# Nanobody mutations against a Flammeovirgaceae sulfurtransferase

The target is a sulfurtransferase from a Flammeovirgaceae bacterium.

Target sequence: MKEIQDLIKSGSIIIDVRSNEEFREGHVSSSVNIPLNEVVNRIDEFKSIEQPFLLCCLSGHRSEQASEYLQSMNIECVNAGGWQQLQSWLSDHSD

Starting nanobody, numbered sequentially: QVQLQESGGGLEQAGDSLRLSCAASGLTFRANLAGWFRQAPGKEREFVAYITGRDGSTYYTNSVKGRFTISRDNAKNTVYLQMNSLKPEDTAVYYCARSIYRTPRDSESDMHYWGQGTQVTVSS

In silico complex, binder last:
């Protein structure tokens, strides 16, 4: 949690790996949606993103799967868990 | 609430200079691809300039090379476009844009966040 907060303050990008439909219904406003099932086919896109970046989803399970895969490909990223907890933290600490 | 806010537009004479600014708020990242696009009346929006996040490399459309300079201030999360030797053909609404990518991969489709636009008018 503290590491995640420090990464956000340093300007790390937040990737939401939920479905497009879930993302449209509500998401962290500064996050970008790349659904979990597209991660393998879109690996080159992740290599174009500034590292380390954060991954989130509903409960942290999908983002853990994504982070483990990307890390195995030598891509620096961190599982940030559920998007609502992350959004709540950002609302409390907005500058 | 991610917002990109352009400023500095206005009415200028041909040959004059103008500097546009684009400040970002609510955006958690700073060192990414940023760009300027423009749209003249009745035309499609076109690429003007990019600046890459990592090494600060710049790219320009041919019609502005040598006249326009893109730059950025990461501490202020602000991107600039210095427009020198303005021509009537530069008349357009200018949009700033930001991407999660470090470098250009394609064109306009690489951009994830857009400003509202600022009008630049250059009279002959």
């Amino acid at each position: 949690m503290k590491e995640i907060q420090d990464l956000i303050k340093s300007g790390s990008i937040i990737i939401d790996v939920r479905s497009n439909e879930e993302f449209r219904e509500g998401h962290v406003s500064s996050s970008v949606n790349i659904p979990l099932n597209e991660v393998v086919n879109r690996i080159d896109e992740f290599k174009s993103i500034e590292q380390p970046f954060l991954l989130c989803c509903l409960s942290g399970h999908r983002s853990e799967q994504a982070s483990e895969y990307l890390q195995s490909m030598n891509i620096e990223c961190v599982n940030a868990g559920g998007w609502q907890q992350l959004q709540s933290w950002l609302s409390d600490h907005s500058d | 609430q991610v917002q990109l806010q352009e400023s500095g537009g206005g009415l200028e004479q041909a040959g004059d200079s103008l500097r546009l600014s684009c400040a970002a708020s609510g955006l958690t990242f700073r060192a990414n691809l940023a760009g300027w696009f423009r749209q003249a009346p009745g035309k499609e929006r076109e690429f003007v300039a990019y600046i890459t996040g990592r090494d600060g490399s710049t790219y320009y459309t041919n019609s502005v090379k040598g006249r326009f300079t893109i730059s950025r201030d990461n501490a202020k999360n602000t991107v600039y476009l210095q427009m020198n030797s303005l021509k009537p053909e530069d008349t357009a609404v200018y949009y700033c844009a930001r991407s999660i990518y470090r470098t250009p991969r394609d064109s306009e489709s690489d951009m994830h966040y857009w400003g509202q636009g600022t009008q630049v008018t250059v009279s002959s």

All structures and effects here are a model's predictions, unverified by experiment.

## Arg30 to Pro, Tyr101 to Trp

The binder's Arg30 (CDR1) grazes target Lys9 and Gly11. Its Tyr101 (CDR3) hydrogen-bonds to target Glu45 and packs against Glu45, Ser48 and Ile49. Is mutating both a good or bad idea for predicted binding?

A bad idea: it drops, and the starting design remains the parent, the best so far. The candidate has no reliable pose; proline's rigidity or tryptophan's bulk could be responsible.

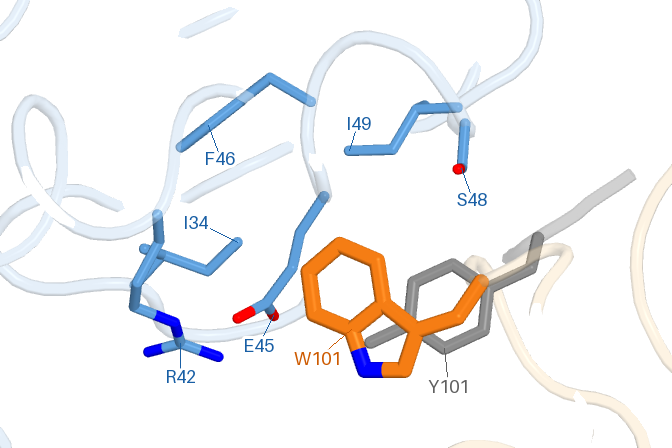
Tyr101 to Trp near target Glu45 and Ile49, with the old side chain gray, the new orange and target residues blue. Each close-up shows one of several predicted models, with close polar atoms joined by dashes; the description keeps to bonds found in a majority of the models.

## Leu27 to Ile, Asp110 to Lys

Neither Leu27 (CDR1) nor Asp110 (CDR3) steadily touches the target. Do these mutations strengthen predicted binding?

Yes, and this candidate becomes the parent. Ile27 packs against target Ile13, while Lys110 makes no steady contact. The added hydrophobic contact may help, though neither mutation is tested alone.

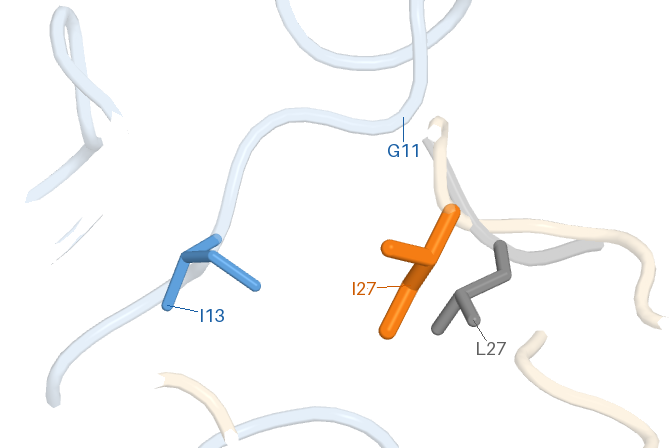
Leu27 to Ile near target Gly11 and Ile13, with the old binder overlaid on the new pose.

## Phe29 to Ser, Tyr101 to Phe

In this parent, Phe29 (CDR1) has no steady contact, and Tyr101 still hydrogen-bonds to target Glu45. Is the candidate predicted to bind worse?

Yes, so the parent stays. Phenylalanine lacks the hydroxyl for that bond, but without a dependable pose the cause is unclear.

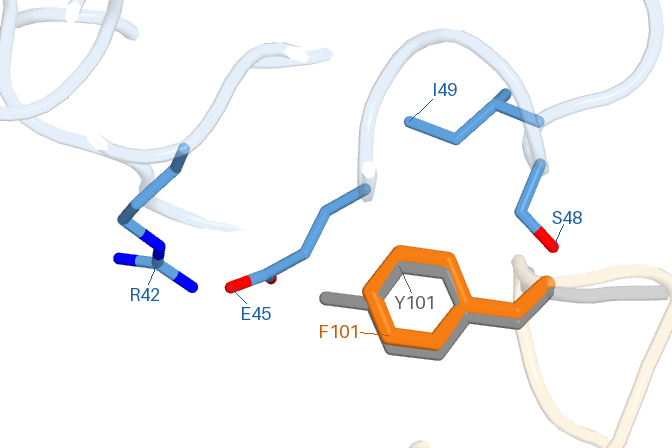
Tyr101 to Phe beside target Glu45 and Ile49.

## Asn32 to Asp, Tyr101 to Phe

Asn32 (CDR1) has no steady partner, while Tyr101 lies against target Glu45, Ser48 and Ile49. Would these mutations be a predicted gain or loss?

A large loss. The model cannot place the candidate confidently, so the new charge and missing hydroxyl both remain suspects.

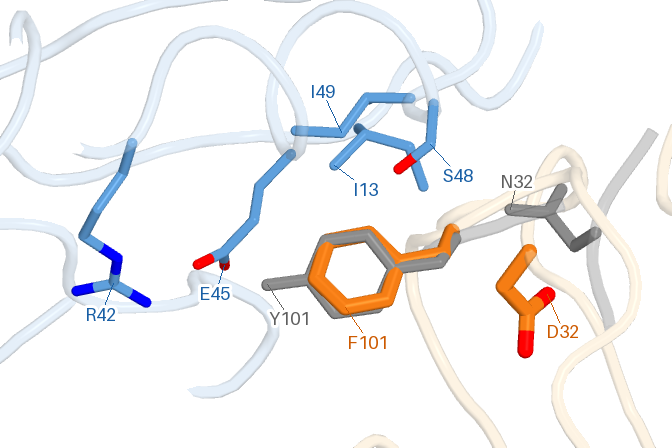
Tyr101 to Phe and Asn32 to Asp, with target Ile13, Glu45 and Ile49.

## Tyr101 to Phe, Met111 to Tyr

Tyr101 holds its hydrogen bond to target Glu45, and Met111 (CDR3) has no steady contact. Good idea or bad for modelled affinity?

Good: it rises, and both mutations carry forward. Phe101 packs against target Glu45 and Ile49, while Tyr111 makes no steady contact. The binder's Lys110 gains a salt bridge to Glu45, perhaps compensating for the hydroxyl, which evidently is dispensable here.

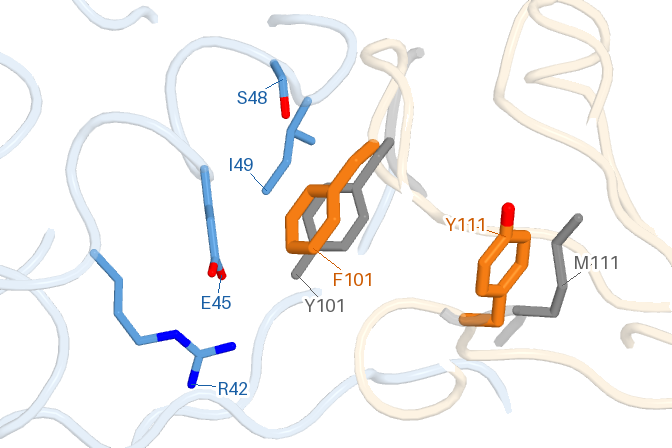
Tyr101 to Phe and Met111 to Tyr, with target Arg42, Glu45 and Ile49.

## Arg102 to Asn, Arg105 to Thr, Tyr113 to Phe

In CDR3, Arg102 hydrogen-bonds to the backbone of target Lys47 and Ser48, Arg105 brushes Glu45 and Ser48, and Tyr113 hydrogen-bonds to Ser30's backbone. Does replacing them bring stronger predicted binding?

No, it weakens. Asn102 only skims Ser48, Thr105 loses contact, and Phe113 packs against Ser30 and Val32 without a hydrogen bond. The lost polar anchors probably outweigh the new packing.

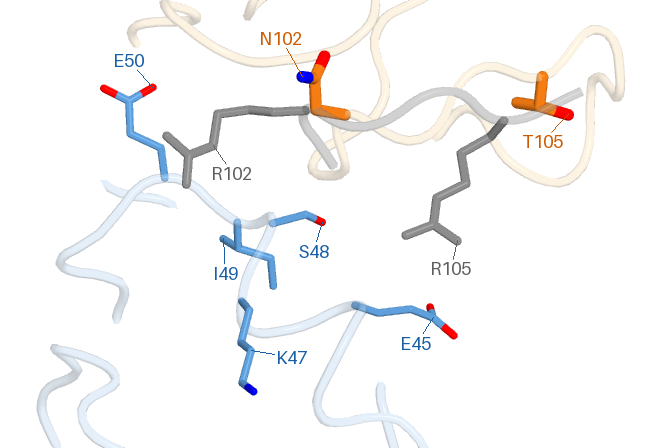
Arg102 to Asn and Arg105 to Thr near target Lys47, Ser48 and Glu50.

## Asn32 to Asp, Gly56 to Asp

Asn32 now grazes target Ile13, and Gly56 (CDR2) has no steady contact. Is this candidate a worse binder in the model?

Yes. Neither aspartate steadily touches the target, so contacts do little to explain the decline.

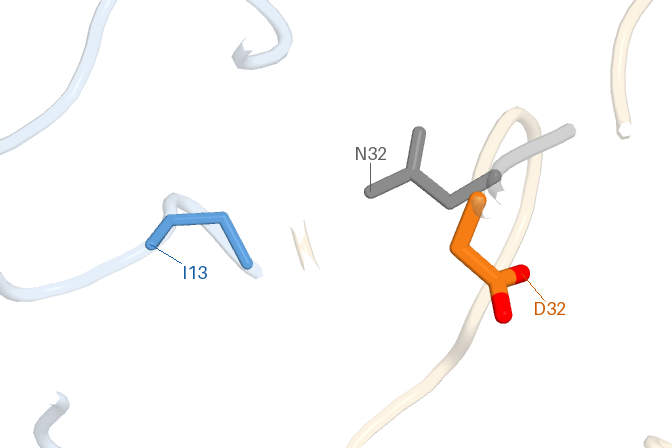
Asn32 to Asp near target Ile13.

## Thr28 to His, His112 to Leu

Thr28 (CDR1) packs against target Gly11 and hydrogen-bonds to its backbone. His112 (CDR3) rests on target Val32. Would mutating them be a computed gain or loss?

A heavy loss, with no trustworthy pose. Histidine may be too large to nestle against the target's loop as threonine does, although Leu112 could also be responsible.

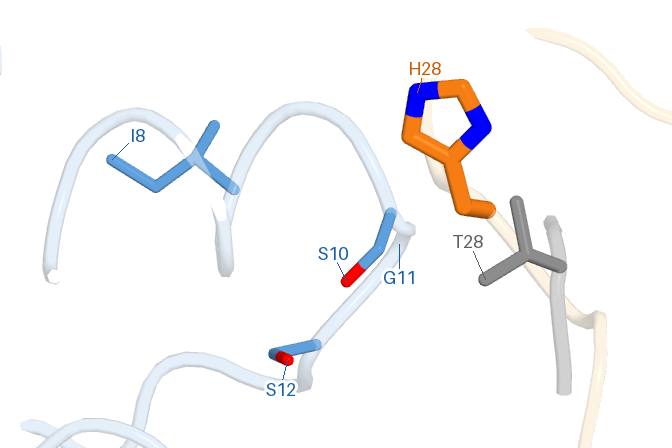
Thr28 to His beside target Ser10, Gly11 and Ser12.

## Ile100 to Gly, Phe101 to Trp, Arg105 to Lys

Ile100 (CDR3) covers target Ile13, Val32 and Ile49. Phe101 meets Glu45 and Ile49, and Arg105 lightly touches Glu45 and Ser48. Are these mutations a good idea for predicted binding?

No, it falls sharply and the pose is uncertain. Glycine leaves no side chain to cover that hydrophobic patch, a plausible cause among the three.

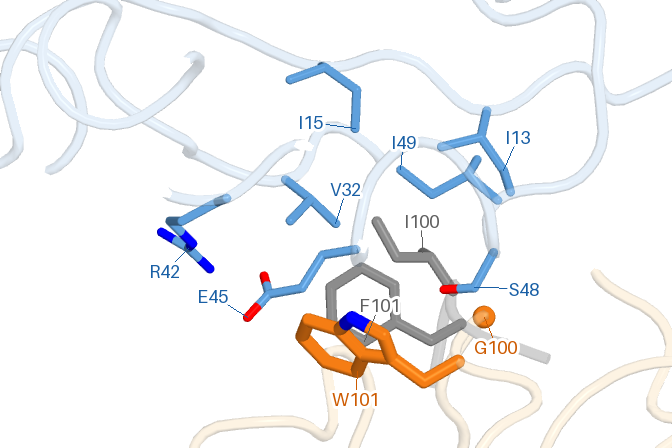
Ile100 to Gly and Phe101 to Trp, overlaid on the parent's pose, with target Ile13, Val32 and Ile49.

## Phe29 to Tyr, Phe101 to Val

Phe29 now packs against target Ile13, and Phe101 against Glu45 and Ile49. Does this pair strengthen modelled binding?

No, it weakens greatly. No convincing pose emerges; valine may be too short to span both partners.

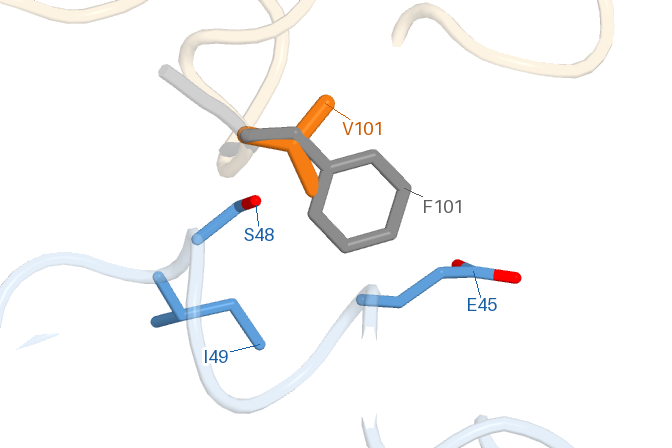
Phe101 to Val near target Glu45, Ser48 and Ile49.

## Phe101 to Ile, Arg102 to Ser, Arg105 to Tyr

Phe101, Arg102 and Arg105 contact the target's stretch from Glu45 to Ile49, where a helix ends. Is this candidate predicted to bind worse?

Yes, much worse, with no settled pose. Serine probably cannot match arginine's reach to the target backbone, though all three mutations may contribute.

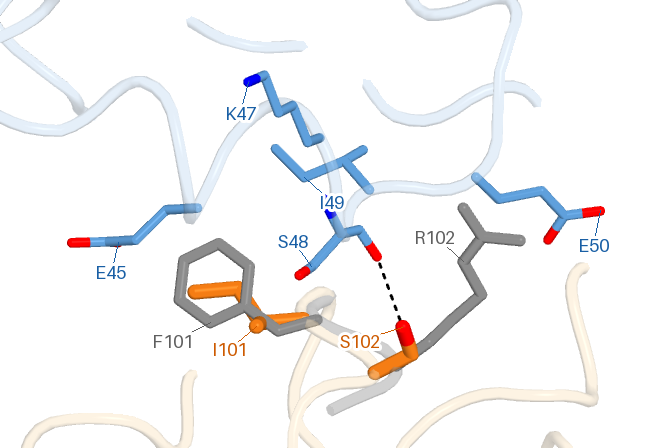
Arg102 to Ser and Phe101 to Ile, with target Lys47, Ser48 and Ile49.

## Arg102 to Asp, Arg105 to Pro, Tyr113 to Met

Arg102 and Tyr113 hydrogen-bond to the target backbone, while Arg105 only brushes the surface. Would replacing them be a predicted gain or loss?

A large loss, leaving the placement unresolved. Aspartate may be repelled by target Glu45 and Glu50, and proline may distort CDR3.

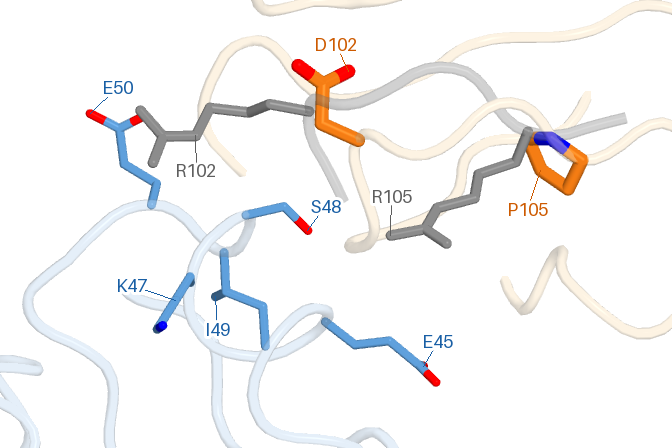
Arg102 to Asp and Arg105 to Pro near target Glu45, Ser48 and Glu50.

## Phe101 to Glu, Arg102 to Gly

Phe101 lies against target Glu45 and Ile49, and Arg102 grips the backbone of Lys47 and Ser48. Good idea or bad for computed binding?

Bad: it drops steeply, without a credible pose. Glu101 would put like charges together, while Gly102 removes a hydrogen-bonding side chain.

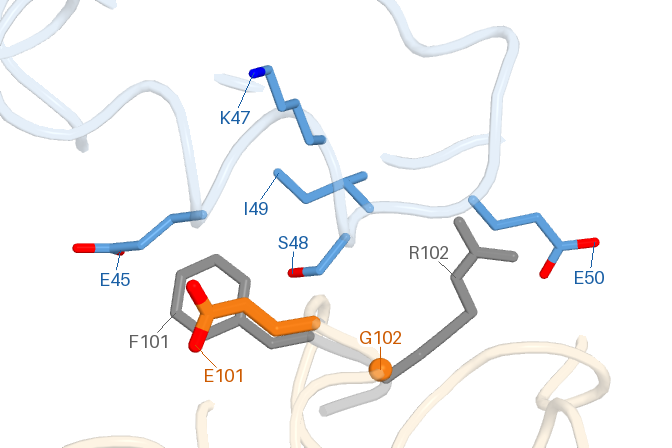
Phe101 to Glu and Arg102 to Gly, with target Glu45, Lys47 and Ser48.

## Arg102 to Phe, Thr103 to Leu

Arg102 hydrogen-bonds to target Lys47 and Ser48, and Thr103 (CDR3) packs against Ser48. Do hydrophobic replacements bring stronger predicted binding?

No, far weaker, and the pose is unreliable. Neither new side chain can hydrogen-bond, which likely suits this polar spot poorly.

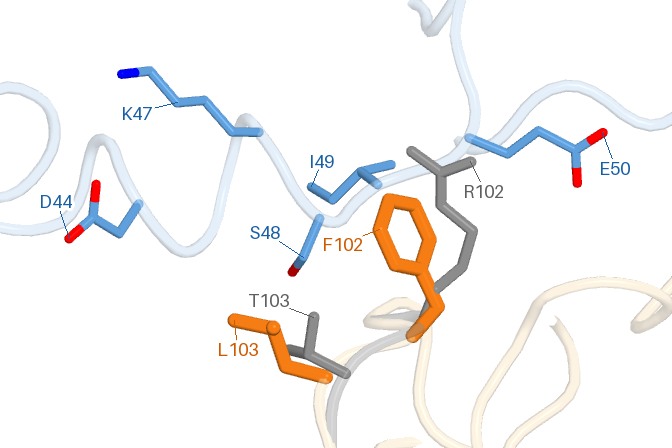
Arg102 to Phe and Thr103 to Leu near target Lys47 and Ser48.

## Phe101 to Ile, Thr103 to Arg

Phe101 touches target Glu45 and Ile49, with Thr103 alongside on Ser48. Is this candidate expected to bind worse?

Yes, far worse, with no clear placement. Isoleucine's branching near the backbone or arginine's length might disturb the fit.

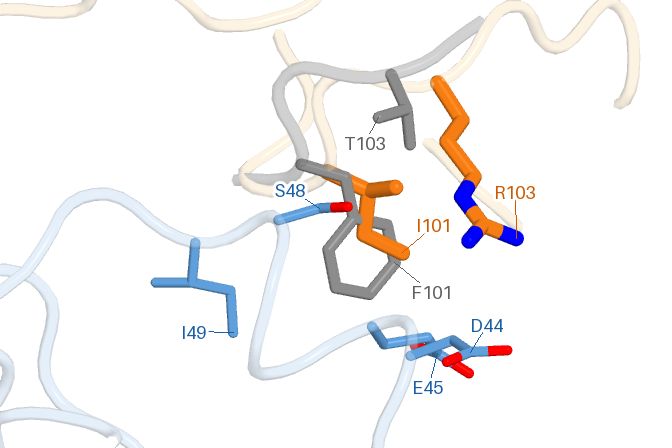
Phe101 to Ile and Thr103 to Arg, with target Asp44, Glu45 and Ser48.

## Phe29 to Ile, Thr103 to Ser

Phe29 rests on target Ile13, and Thr103 on Ser48. Would these smaller side chains be a modelled gain or loss?

A large loss. Yet Ile29 packs against target Ile13 and Glu50, and Ser103 hydrogen-bonds to Ser48. These contacts do not explain the result.

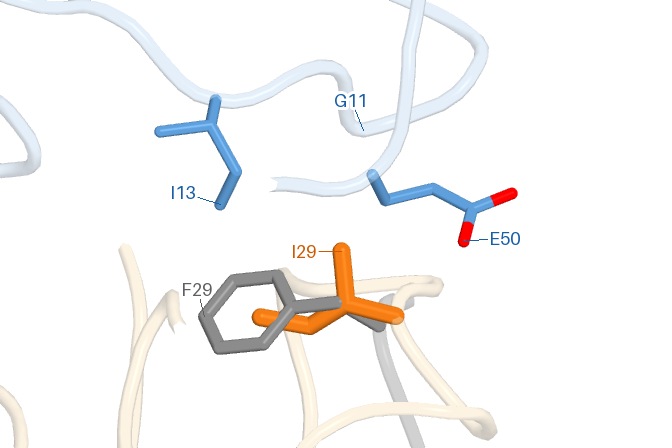
Phe29 to Ile near target Gly11, Ile13 and Glu50.

## Phe29 to Ser, Asn32 to Asp, Phe101 to Leu

Phe29 packs against target Ile13, Asn32 grazes it, and Phe101 meets Glu45 and Ile49. Good idea or bad for predicted affinity?

Good: it rises, making this the parent. Leu101 packs against target Glu45, Ser48 and Ile49. The binder's Ser29 and Asp32 make no steady contact, but its Arg30 gains hydrogen bonds to target Ser10 and packs against Gly11. CDR1 may have resettled. Both CDR1 mutations appeared in losing candidates, so their effect may depend on context.

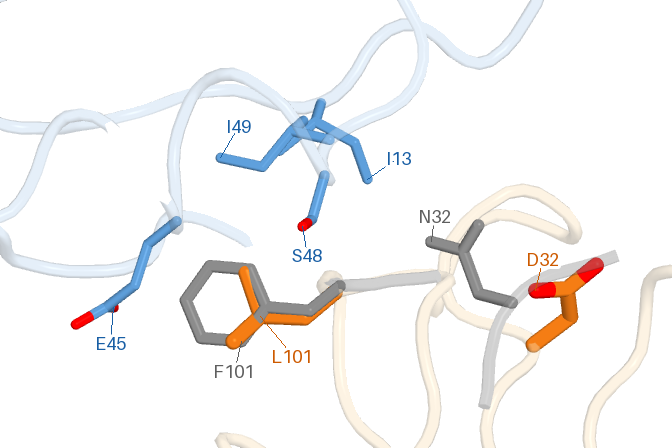
Phe101 to Leu and Asn32 to Asp, with target Ile13, Glu45 and Ile49.

## Ile100 to Leu, Thr103 to Ile, Tyr113 to Ser

Ile100 covers target Ile13, Val32 and Ile49, Thr103 now hydrogen-bonds to Ser48, and Tyr113 to Ser30's backbone. Do these mutations strengthen computed binding?

No, it weakens greatly, with no dependable pose. Ile103 lacks a hydroxyl, Ser113 may fall short of its partner, and leucine may fit the patch differently.

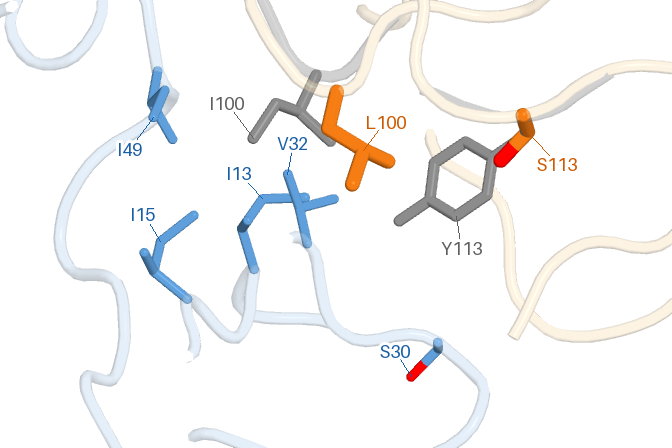
Ile100 to Leu and Tyr113 to Ser, overlaid on the parent's pose, with target Ile13, Ser30 and Val32.

## The resulting design

The best candidate carries Ile27, Ser29, Asp32, Leu101, Lys110 and Tyr111. It is predicted to bind far better than the start, with moderate confidence in its interface.

Final sequence: QVQLQESGGGLEQAGDSLRLSCAASGITSRADLAGWFRQAPGKEREFVAYITGRDGSTYYTNSVKGRFTISRDNAKNTVYLQMNSLKPEDTAVYYCARSILRTPRDSESKYHYWGQGTQVTVSS

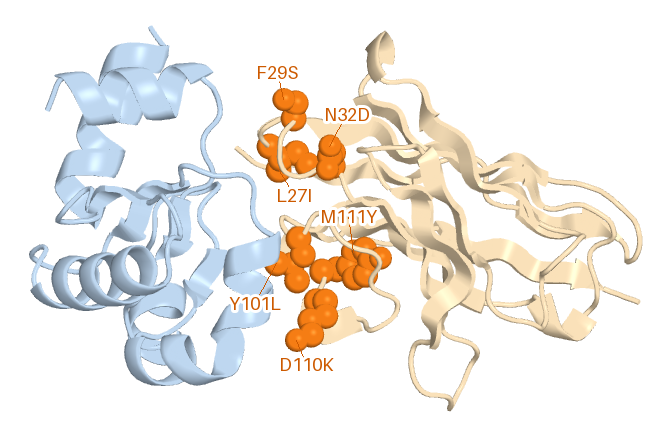
The final complex, with the target pale blue, the binder pale orange and mutated side chains as orange spheres.

## What the target wants

The predictions favor a hydrophobic center: binder Ile100 over target Ile13, Val32 and Ile49, with His112 also on Val32. Binder position 101 accepts leucine, phenylalanine or tyrosine against Ile49, with leucine in the best design.

Around that center, they favor hydrogen bonds and positive charge. Binder Arg102, Thr103 and Arg105 bond to target Ser48, Thr28 to Gly11, and Tyr113 to Ser30. Binder Arg30 bonds to target Ser10 and forms a salt bridge with Glu50, while Lys110 pairs with Glu45.

The predictions disfavor replacing Ile100 or Arg102, putting tryptophan, valine, isoleucine or glutamate at 101, and stripping the surrounding hydrogen-bonding groups. Every candidate combines mutations, so these preferences for individual positions remain inferences.